Designing a nanobody against a PqqD family protein

The target was a PqqD family protein from Treponema pedis: MNLKEYVLFRFEEKLNETCLIFDLKNYKCYTVGKDEYIILKGIQDNQPMKYLASMLKHSYENYTQSEIEHKIKTFIDELVNLDLIEV

The starting nanobody, numbered sequentially along its chain, was: QVQLVESGGGLVQAGASLRLSCAASGSIDIDGAPMVGWYRQAPGKQRELVAAIFTVLGKTNYADSVKGRFTISRDRAKNMVYLQMNSLKPEDTAVYYCNFISPRRFSSEESWGQGTQVTVSS

Predicted starting complex, target first:
């Protein structure tokens, strides 16, 4: 899976640790959190689902690896719906 | 929701200058405004981007047809956006709209003004 070529994202510490996602094709912008930034960075670096879930474990200490992977998949499905990623 | 009001439009001769202003008001935190811009729509055409400031990206973008002639600027403290238009041409004739993005998790919420008419005679 790959982010669309017109998609950029930036982590903004000054905006309460939010991540902005820019769609440069349609001139749109979305906001997500630090965990989603970690997912986006991992997708950009071609990291596997298990690695992404392990990196999020401190944010989801009461969740299993499988439950964290499901949360990641749900986020990816949201990106597909917004036409920001190709799976 | 931000309220936006454009001003500064009018009828001018080709080669003239105009400065458009956009007043933004409301309870929105302007520091959370990652993108502001100007669009225009000529009769029978689709609305097109003229200029945008991507404050988070540190980038300013212009349509090719206005590069070197138009300058977008923003006063965040006053919630104001400006478009300086120099060397105006008849093809710049359009309704000009300012735009402000309020990003959400699953939607890119846009605020638009009513528009201001710019007419450039030859």
């Amino acid at each position: 899976m790959n982010l669309k070529e017109y998609v950029l994202f930036r982590f903004e510490e000054k905006l309460n640790e939010t991540c902005l996602i820019f769609d440069l094709k349609n001139y749109k912008c979305y906001t997500v959190g630090k965990d989603e930034y970690i997912i986006l960075k991992g997708i950009q670096d071609n990291q596997p689902m298990k690695y992404l879930a392990s990196m999020l474990k401190h944010s989801y200490e009461n969740y299993t690896q499988s439950e964290i992977e499901h949360k990641i998949k749900t986020f990816i499905d949201e990106l597909v719906n917004l036409d920001l990623i190709e799976v | 929701q931000v309220q936006l009001v454009e001003s500064g439009g009018g009828l001018v001769q080709a080669g003239a200058s105009l400065r458009l202003s956009c007043a933004a008001s409301g309870s929105i935190d302007i520091d959370g405004a990652p993108m502001v811009g100007w669009y225009r729509q000529a009769p029978g055409k689709q609305r097109e981007l003229v200029a945008a400031i991507f404050t988070v990206l540190g980038k300013t973008n212009y349509a090719d047809s206005v590069k070197g002639r138009f300058t977008i600027s923003r006063d965040r403290a006053k919630n104001m956006v400006y478009l300086q238009m120099n060397s105006l041409k008849p093809e710049d004739t359009a309704v000009y709209y300012c735009n402000f993005i309020s990003p959400r998790r699953f939607s890119s919420e846009e605020s638009w003004g009513q528009g201001t008419q710019v007419t450039v005679s030859s």

All structures and binding effects here were computed rather than measured, and they may be mistaken.

In round 1, the binder mutations V56F+F106L ranked better than the starting design and were kept. In CDR2, V56 had rested on target R10, E12, L20 and F22; the larger phenylalanine held on to E12 and L20 and traded the others for L15. In CDR3, F106 had leaned on target E78, while leucine also reached L82 on the same helix. Either new leucine contact could have helped by burying hydrophobic surface, and binder A52 also settled against target Y27.

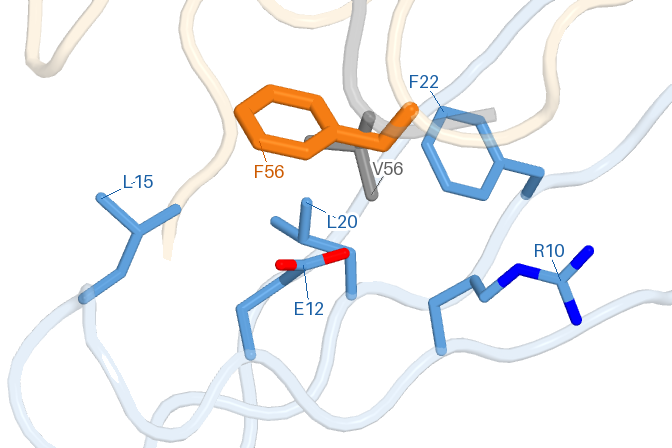
V56F is shown among target R10, E12, L15, L20 and F22, with the old side chain gray, the new one orange and target residues blue. Throughout, dashed lines are the polar contacts of just the one model drawn; the discussion ignores those that don't recur across predictions.

Round 2 added I30V+P34L+I101F and scored far below the best design so far. In CDR1, I30 had only grazed target L15, but P34 sat on F22 and C29, and I101 of CDR3 also met C29. The variant could not be placed reliably, so crowding around C29 by the larger side chains was only a guess.

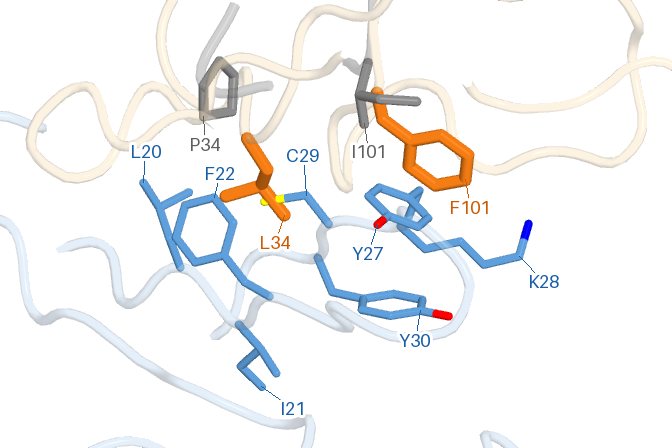
P34L+I101F is laid onto the earlier pose near target F22, Y27 and C29.

N61Y+L106P+S107N, in round 3, was computed to be strongly unfavorable. N61 in CDR2 had hydrogen-bonded to target Y27, L106 had covered E78 and L82, and S107 had hardly touched the target. Proline lacks an amide hydrogen and restricts the backbone, which might have distorted CDR3, but no trustworthy complex emerged to check this.

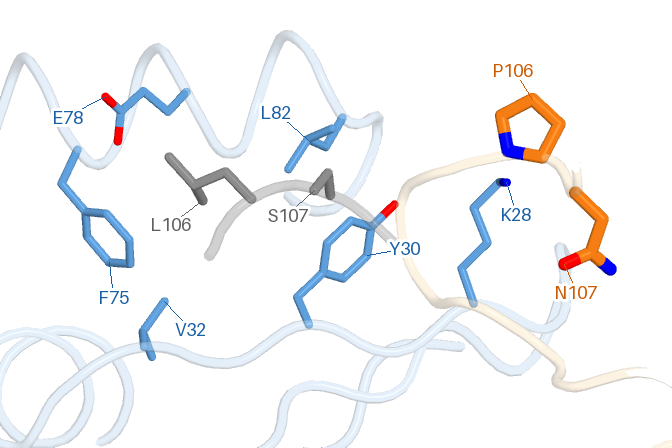
L106P+S107N is overlaid on the earlier pose beside target Y30, E78 and L82.

Round 4 tried F56I+N61H+R105T, which ranked far worse and left the binding mode uncertain. Binder R105 had formed salt bridges with target E36 and E78, which a short, neutral threonine could not reproduce. The F56 ring and the asparagine bonded to target Y27 went at the same time, so the cause was unresolved.

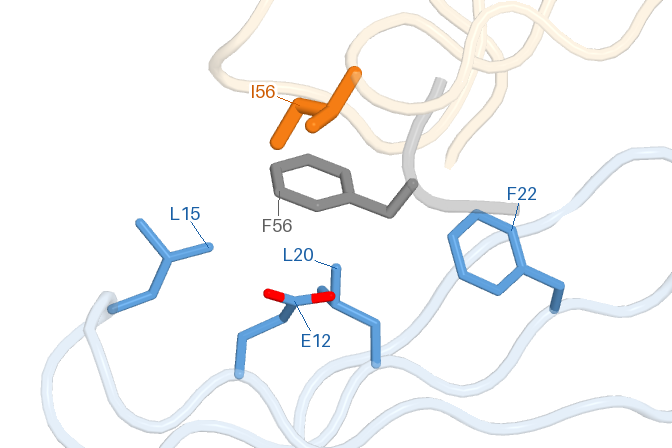
F56I is placed on the earlier pose among target E12, L15, L20 and F22.

In round 5, F56L+P103L+S108D was far inferior by the score, again without a dependable model. In CDR3, P103 had lain along target C29, Y30 and T31, while S108 had nestled against K28 and Y30 and hydrogen-bonded to the C29 backbone. Extra bulk or a carboxylate so close to this strand may have been hard to accommodate.

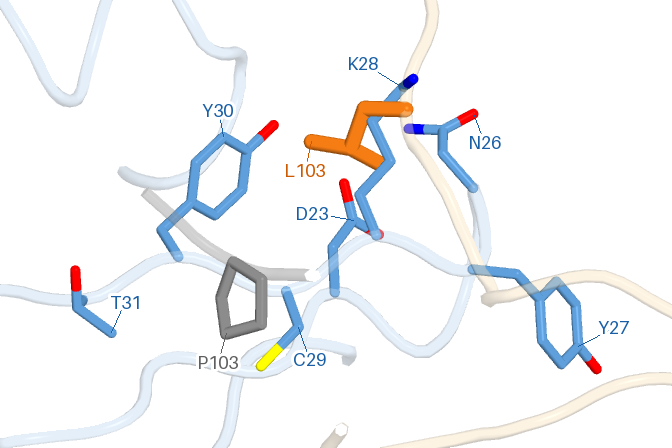
P103L is superimposed on the earlier pose beside target C29, Y30 and T31.

Round 6 brought M35I+I101V+P103A, which was expected to enhance affinity greatly and became the best design so far. In CDR1, isoleucine kept the methionine's contacts with target F22, Y27 and K28 and added C29. V101 shifted from target C29 to K28, and A103 stayed on C29 and Y30 but left T31.

Binder R104 and L106 gained backbone hydrogen bonds to T31, and binder D31 met target L15, although R105 lost its salt bridge to E78. The smaller side chains plausibly let CDR3 draw closer to the target strand, but no mutation was tested alone.

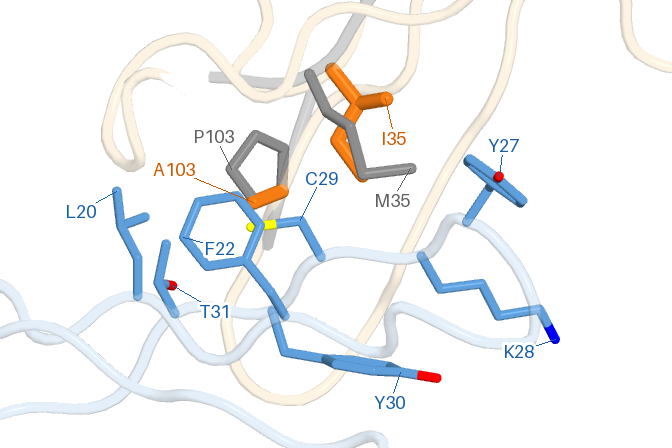
M35I+P103A is shown against target F22 and the stretch from Y27 to T31.

F54I+S102Y+R105Y scored above that design in round 7 and was carried forward. Y105 kept the backbone hydrogen bond to target T31, replaced the E36 salt bridge with a hydrogen bond and gained contact with V32. Tyrosine seemed suited to this spot, offering a ring to the valine and a hydroxyl to the acid. In CDR2, I54 retained target F22 but gave up L24 and Y27. Binder position 102 only brushed C29 before and after, and V101 returned to C29. The gain belonged to the set as a whole.

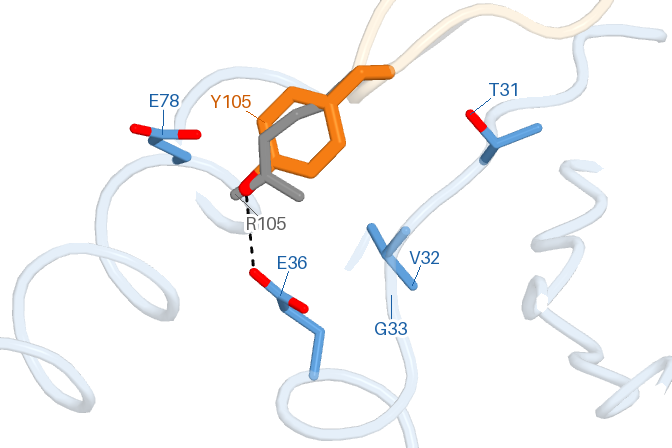
R105Y is shown with target T31, V32, E36 and E78.

Round 8, P34A+K59R, scored about level with the best design so far and was not adopted. Alanine kept target C29 but lost F22, and binder I35 and V101 also shed some packing, apparently at little cost. Position 59 in CDR2 stayed peripheral, with lysine skimming target L8 and arginine skimming L8 and L24.

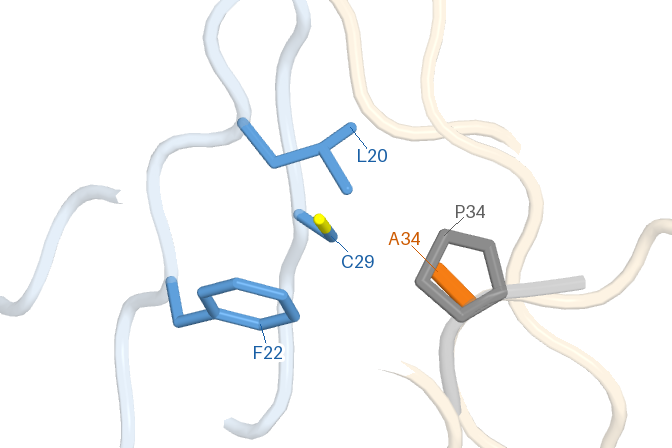
P34A is shown beside target L20, F22 and C29.

In round 9, I28L+K59R left the ranking essentially unchanged and was set aside. Neither isoleucine nor leucine at CDR1 position 28 made lasting contact, and R59 again only grazed target L8 and L24. Conservative changes at the margins evidently had little to act on.

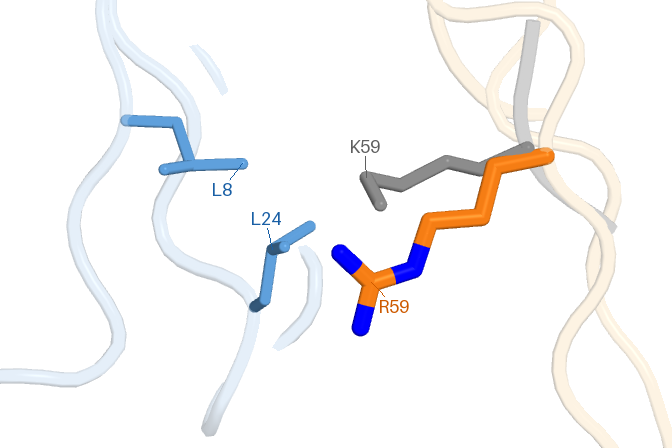
K59R is shown near target L8 and L24.

F56N+L106I+S108V, in round 10, was expected to reduce affinity sharply, and no convincing pose was found. F56 had covered target E12, L15, L20 and F22, a largely hydrophobic patch for a polar asparagine to face. L106 had fitted against V32, E78 and L82, where isoleucine's earlier branching might sit differently, and valine lacked the S108 hydroxyl for bonding to target C29. Any of these could have contributed.

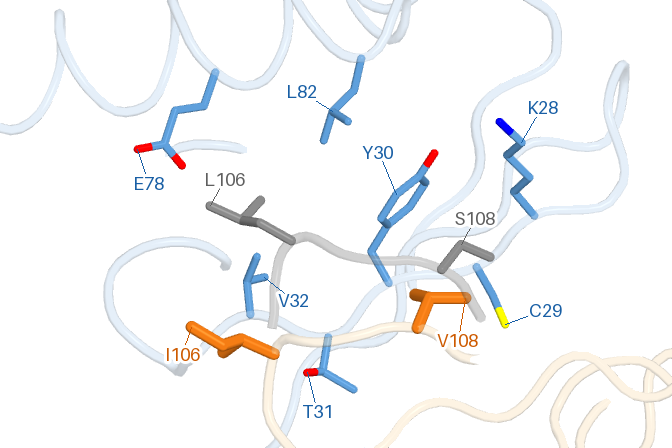
L106I+S108V is laid onto the earlier pose near target C29, V32, E78 and L82.

Round 11 introduced P34E+I35T+F56P and ranked worse. Where I35 had spanned target F22, Y27, K28 and C29, the smaller, polar threonine scarcely reached C29. E34 lost target F22, and P56 lost E12 and L15 while retaining L20, F22 and a backbone hydrogen bond to R10. Binder I54 picked up Y27, but thinner hydrophobic cover overall was a likely explanation.

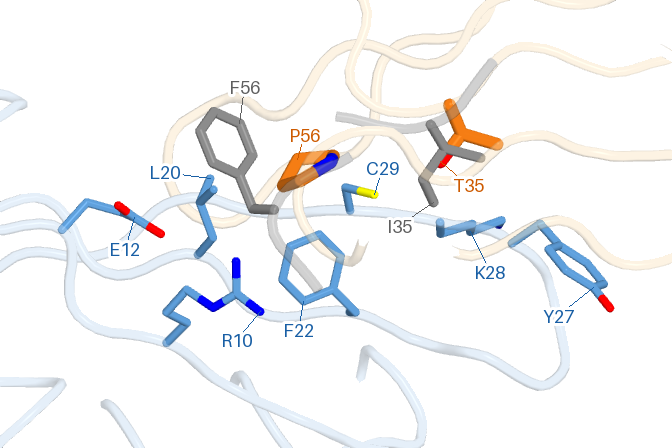
F56P+I35T is shown with target R10, L20, F22, Y27 and C29.

In round 12, R104H+L106Y+S108W was inferior by the score. H104 preserved the backbone bonds to target T31. Y106 exchanged target L82 for F75 and hydrogen-bonded to E36, while binder Y105 lost its own bond to that glutamate. W108 still lay on K28 and Y30 but lacked the serine's bond to C29. New CDR2 contacts with target R10, L24 and Y27 apparently did not make up for these losses.

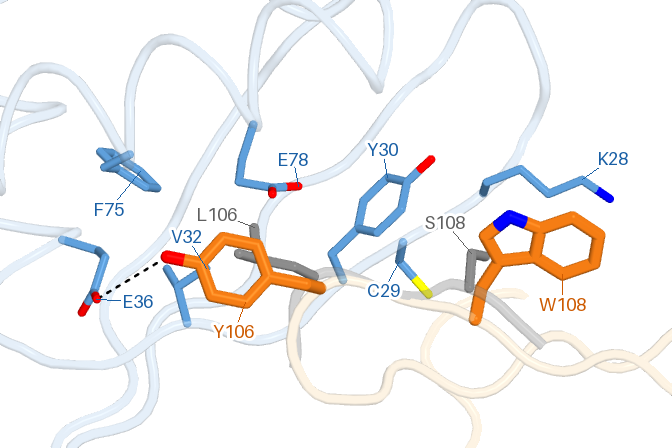
L106Y+S108W is shown with target K28, Y30, E36, F75 and E78.

Round 13, F56M+V101A+S108N, was computed to be unfavorable. Methionine kept target E12 and L20 but let go of L15 and F22, and A101 fell almost out of reach of C29. N108, though polar, did not reproduce the hydrogen bond to the C29 backbone, which suggested that serine's short reach mattered. All three sites lost something, so none could be singled out.

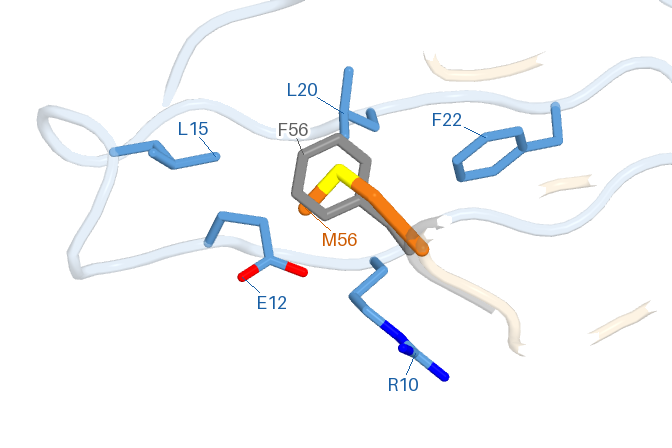
F56M is shown among target R10, E12, L15, L20 and F22.

With R104L+Y105N+L106H, round 14 scored far below the best design so far. The backbone bonds to target T31 all survived, pointing to the side chains. N105 lost the tyrosine's contacts with V32 and E36. H106 gained E36, F75 and a hydrogen bond to E78 but left L82, and binder I35, F56 and V101 each lost some packing. Polar groups seemed a poor substitute for the hydrophobic surfaces of Y105 and L106.

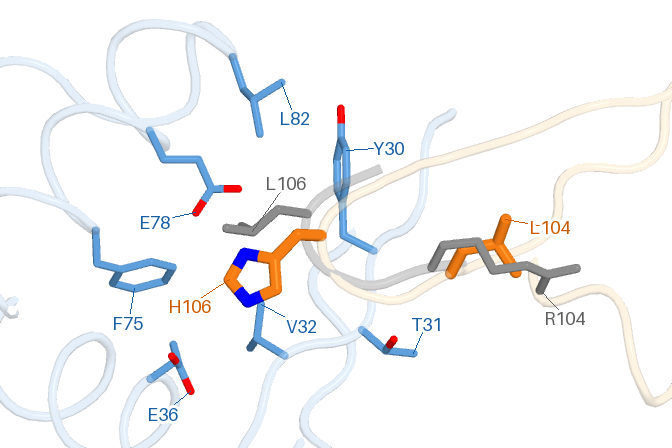
L106H+R104L is shown with target T31, V32, E36, E78 and L82.

Round 15 tested I35F+L57W+L106R, which ranked far worse. R106 formed salt bridges with target E36 and E78 but abandoned V32 and L82; such bridges do not always repay the cost of stripping water from the charges. F35 added target L24, while W57 in CDR2 lost it, keeping L8 and F22. Binder P34 and I54 came off F22 and F56 lost its backbone bond to R10, as though the larger rings had displaced their neighbors.

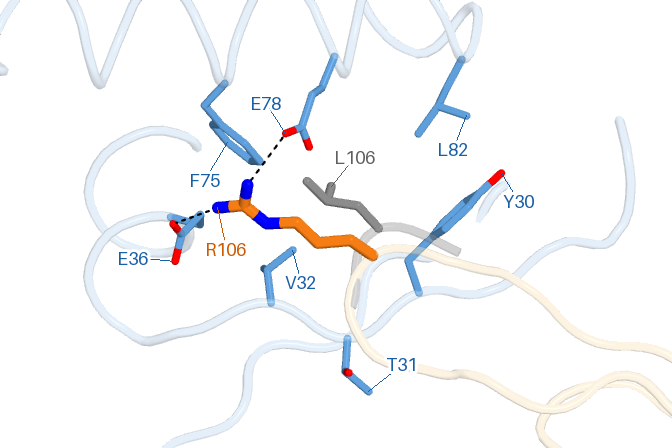
L106R is shown beside target V32, E36, E78 and L82.

In round 16, F56Y+L57M+R104N was computed to be roughly neutral and was not kept. Y56 held the phenylalanine's contacts except target F22, and M57 stayed on L8 and F22 while swapping L24 for R10. N104 made the same bonds to T31 as arginine, consistent with that position working through its main chain.

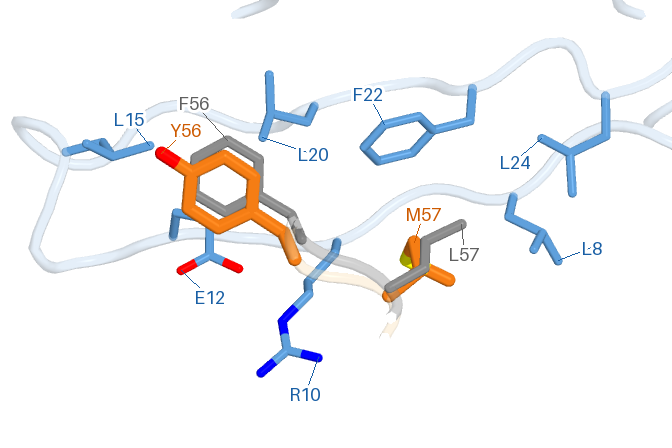
F56Y+L57M is shown with target L8, R10, L15, L20 and F22.

G32D+K59R, in round 17, ranked alongside the best design so far without replacing it. CDR1 position 32 made no persistent contact as glycine or aspartate, so the new charge had no evident partner, and R59 remained at the fringe by target L8 and L24.

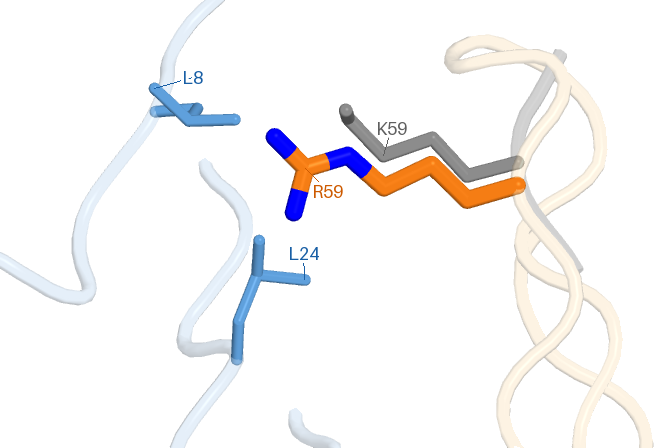
K59R is shown alongside target L8 and L24.

Round 18 combined P34A+F56A and was expected to leave affinity about the same, so it too was passed over. A56 kept target F22 and the backbone bond to R10 but lost E12, L15 and L20, while the losses around A34 repeated those of round 8. The contacts did not explain why so much packing was dispensable, and the result cautioned against crediting the F56 ring for round 1.

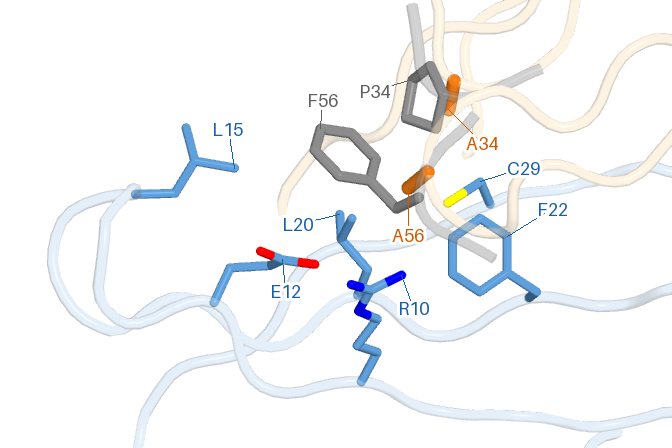
F56A+P34A is shown with target R10, E12, L20, F22 and C29.

In round 19, I35L+F56M scored below the best design so far. Leucine touched the same target residues as I35, whereas M56 lost L15, F22 and the backbone bond to R10. Since alanine had been tolerated at 56, the missing bond or the altered shape at 35 seemed a likelier cause than loss of the ring.

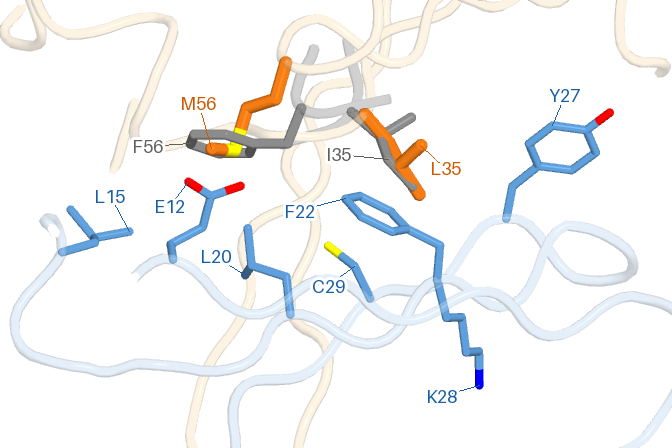
F56M+I35L is shown with target E12, L20, F22, Y27 and C29.

The best design overall came from round 7 and ranked far better than the start, with a confidently predicted interface. It carried M35I+F54I+V56F+I101V+S102Y+P103A+R105Y+F106L, and its sequence was: QVQLVESGGGLVQAGASLRLSCAASGSIDIDGAPIVGWYRQAPGKQRELVAAIITFLGKTNYADSVKGRFTISRDRAKNMVYLQMNSLKPEDTAVYYCNFVYARYLSSEESWGQGTQVTVSS

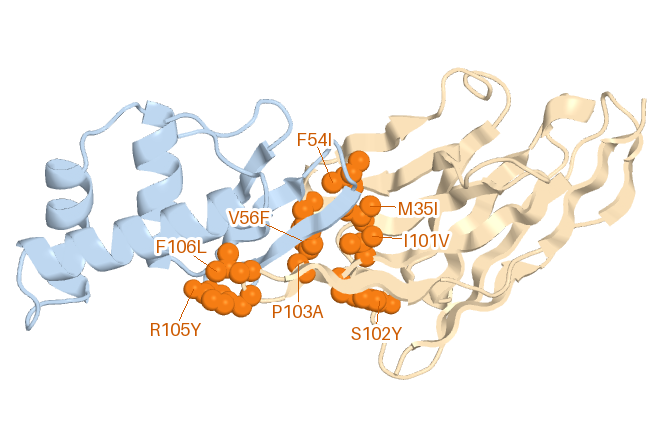
The final complex is shown with the target pale blue, the binder pale orange and side chains that differ from the start as orange spheres.

Taken together, the predictions favored a CDR3 lying close along target K28 to V32, with the backbone of binder residues 104 to 106 bonded to T31. The preferred side chains were compact at 101 and 103, tyrosine at 105 for target V32 and E36, leucine at 106 for V32, E78 and L82, and serine at 108 for the C29 backbone. Around target F22 and Y27, they favored aliphatic binder residues, namely I35, I54 and L57, along with hydrogen bonds from N61 to Y27 and from the backbone of 56 to R10. Binder position 56 accepted phenylalanine, tyrosine or alanine, and 28, 32, 34, 57, 59 and 104 each tolerated a substitution.

The predictions argued against extra bulk at binder 101 and 103, a polar or aromatic residue at 35, replacing S108, and trading the hydrophobic fit of L106 for polar bonds to the target's glutamates. Because mutations always came in groups, each of these preferences remained an inference.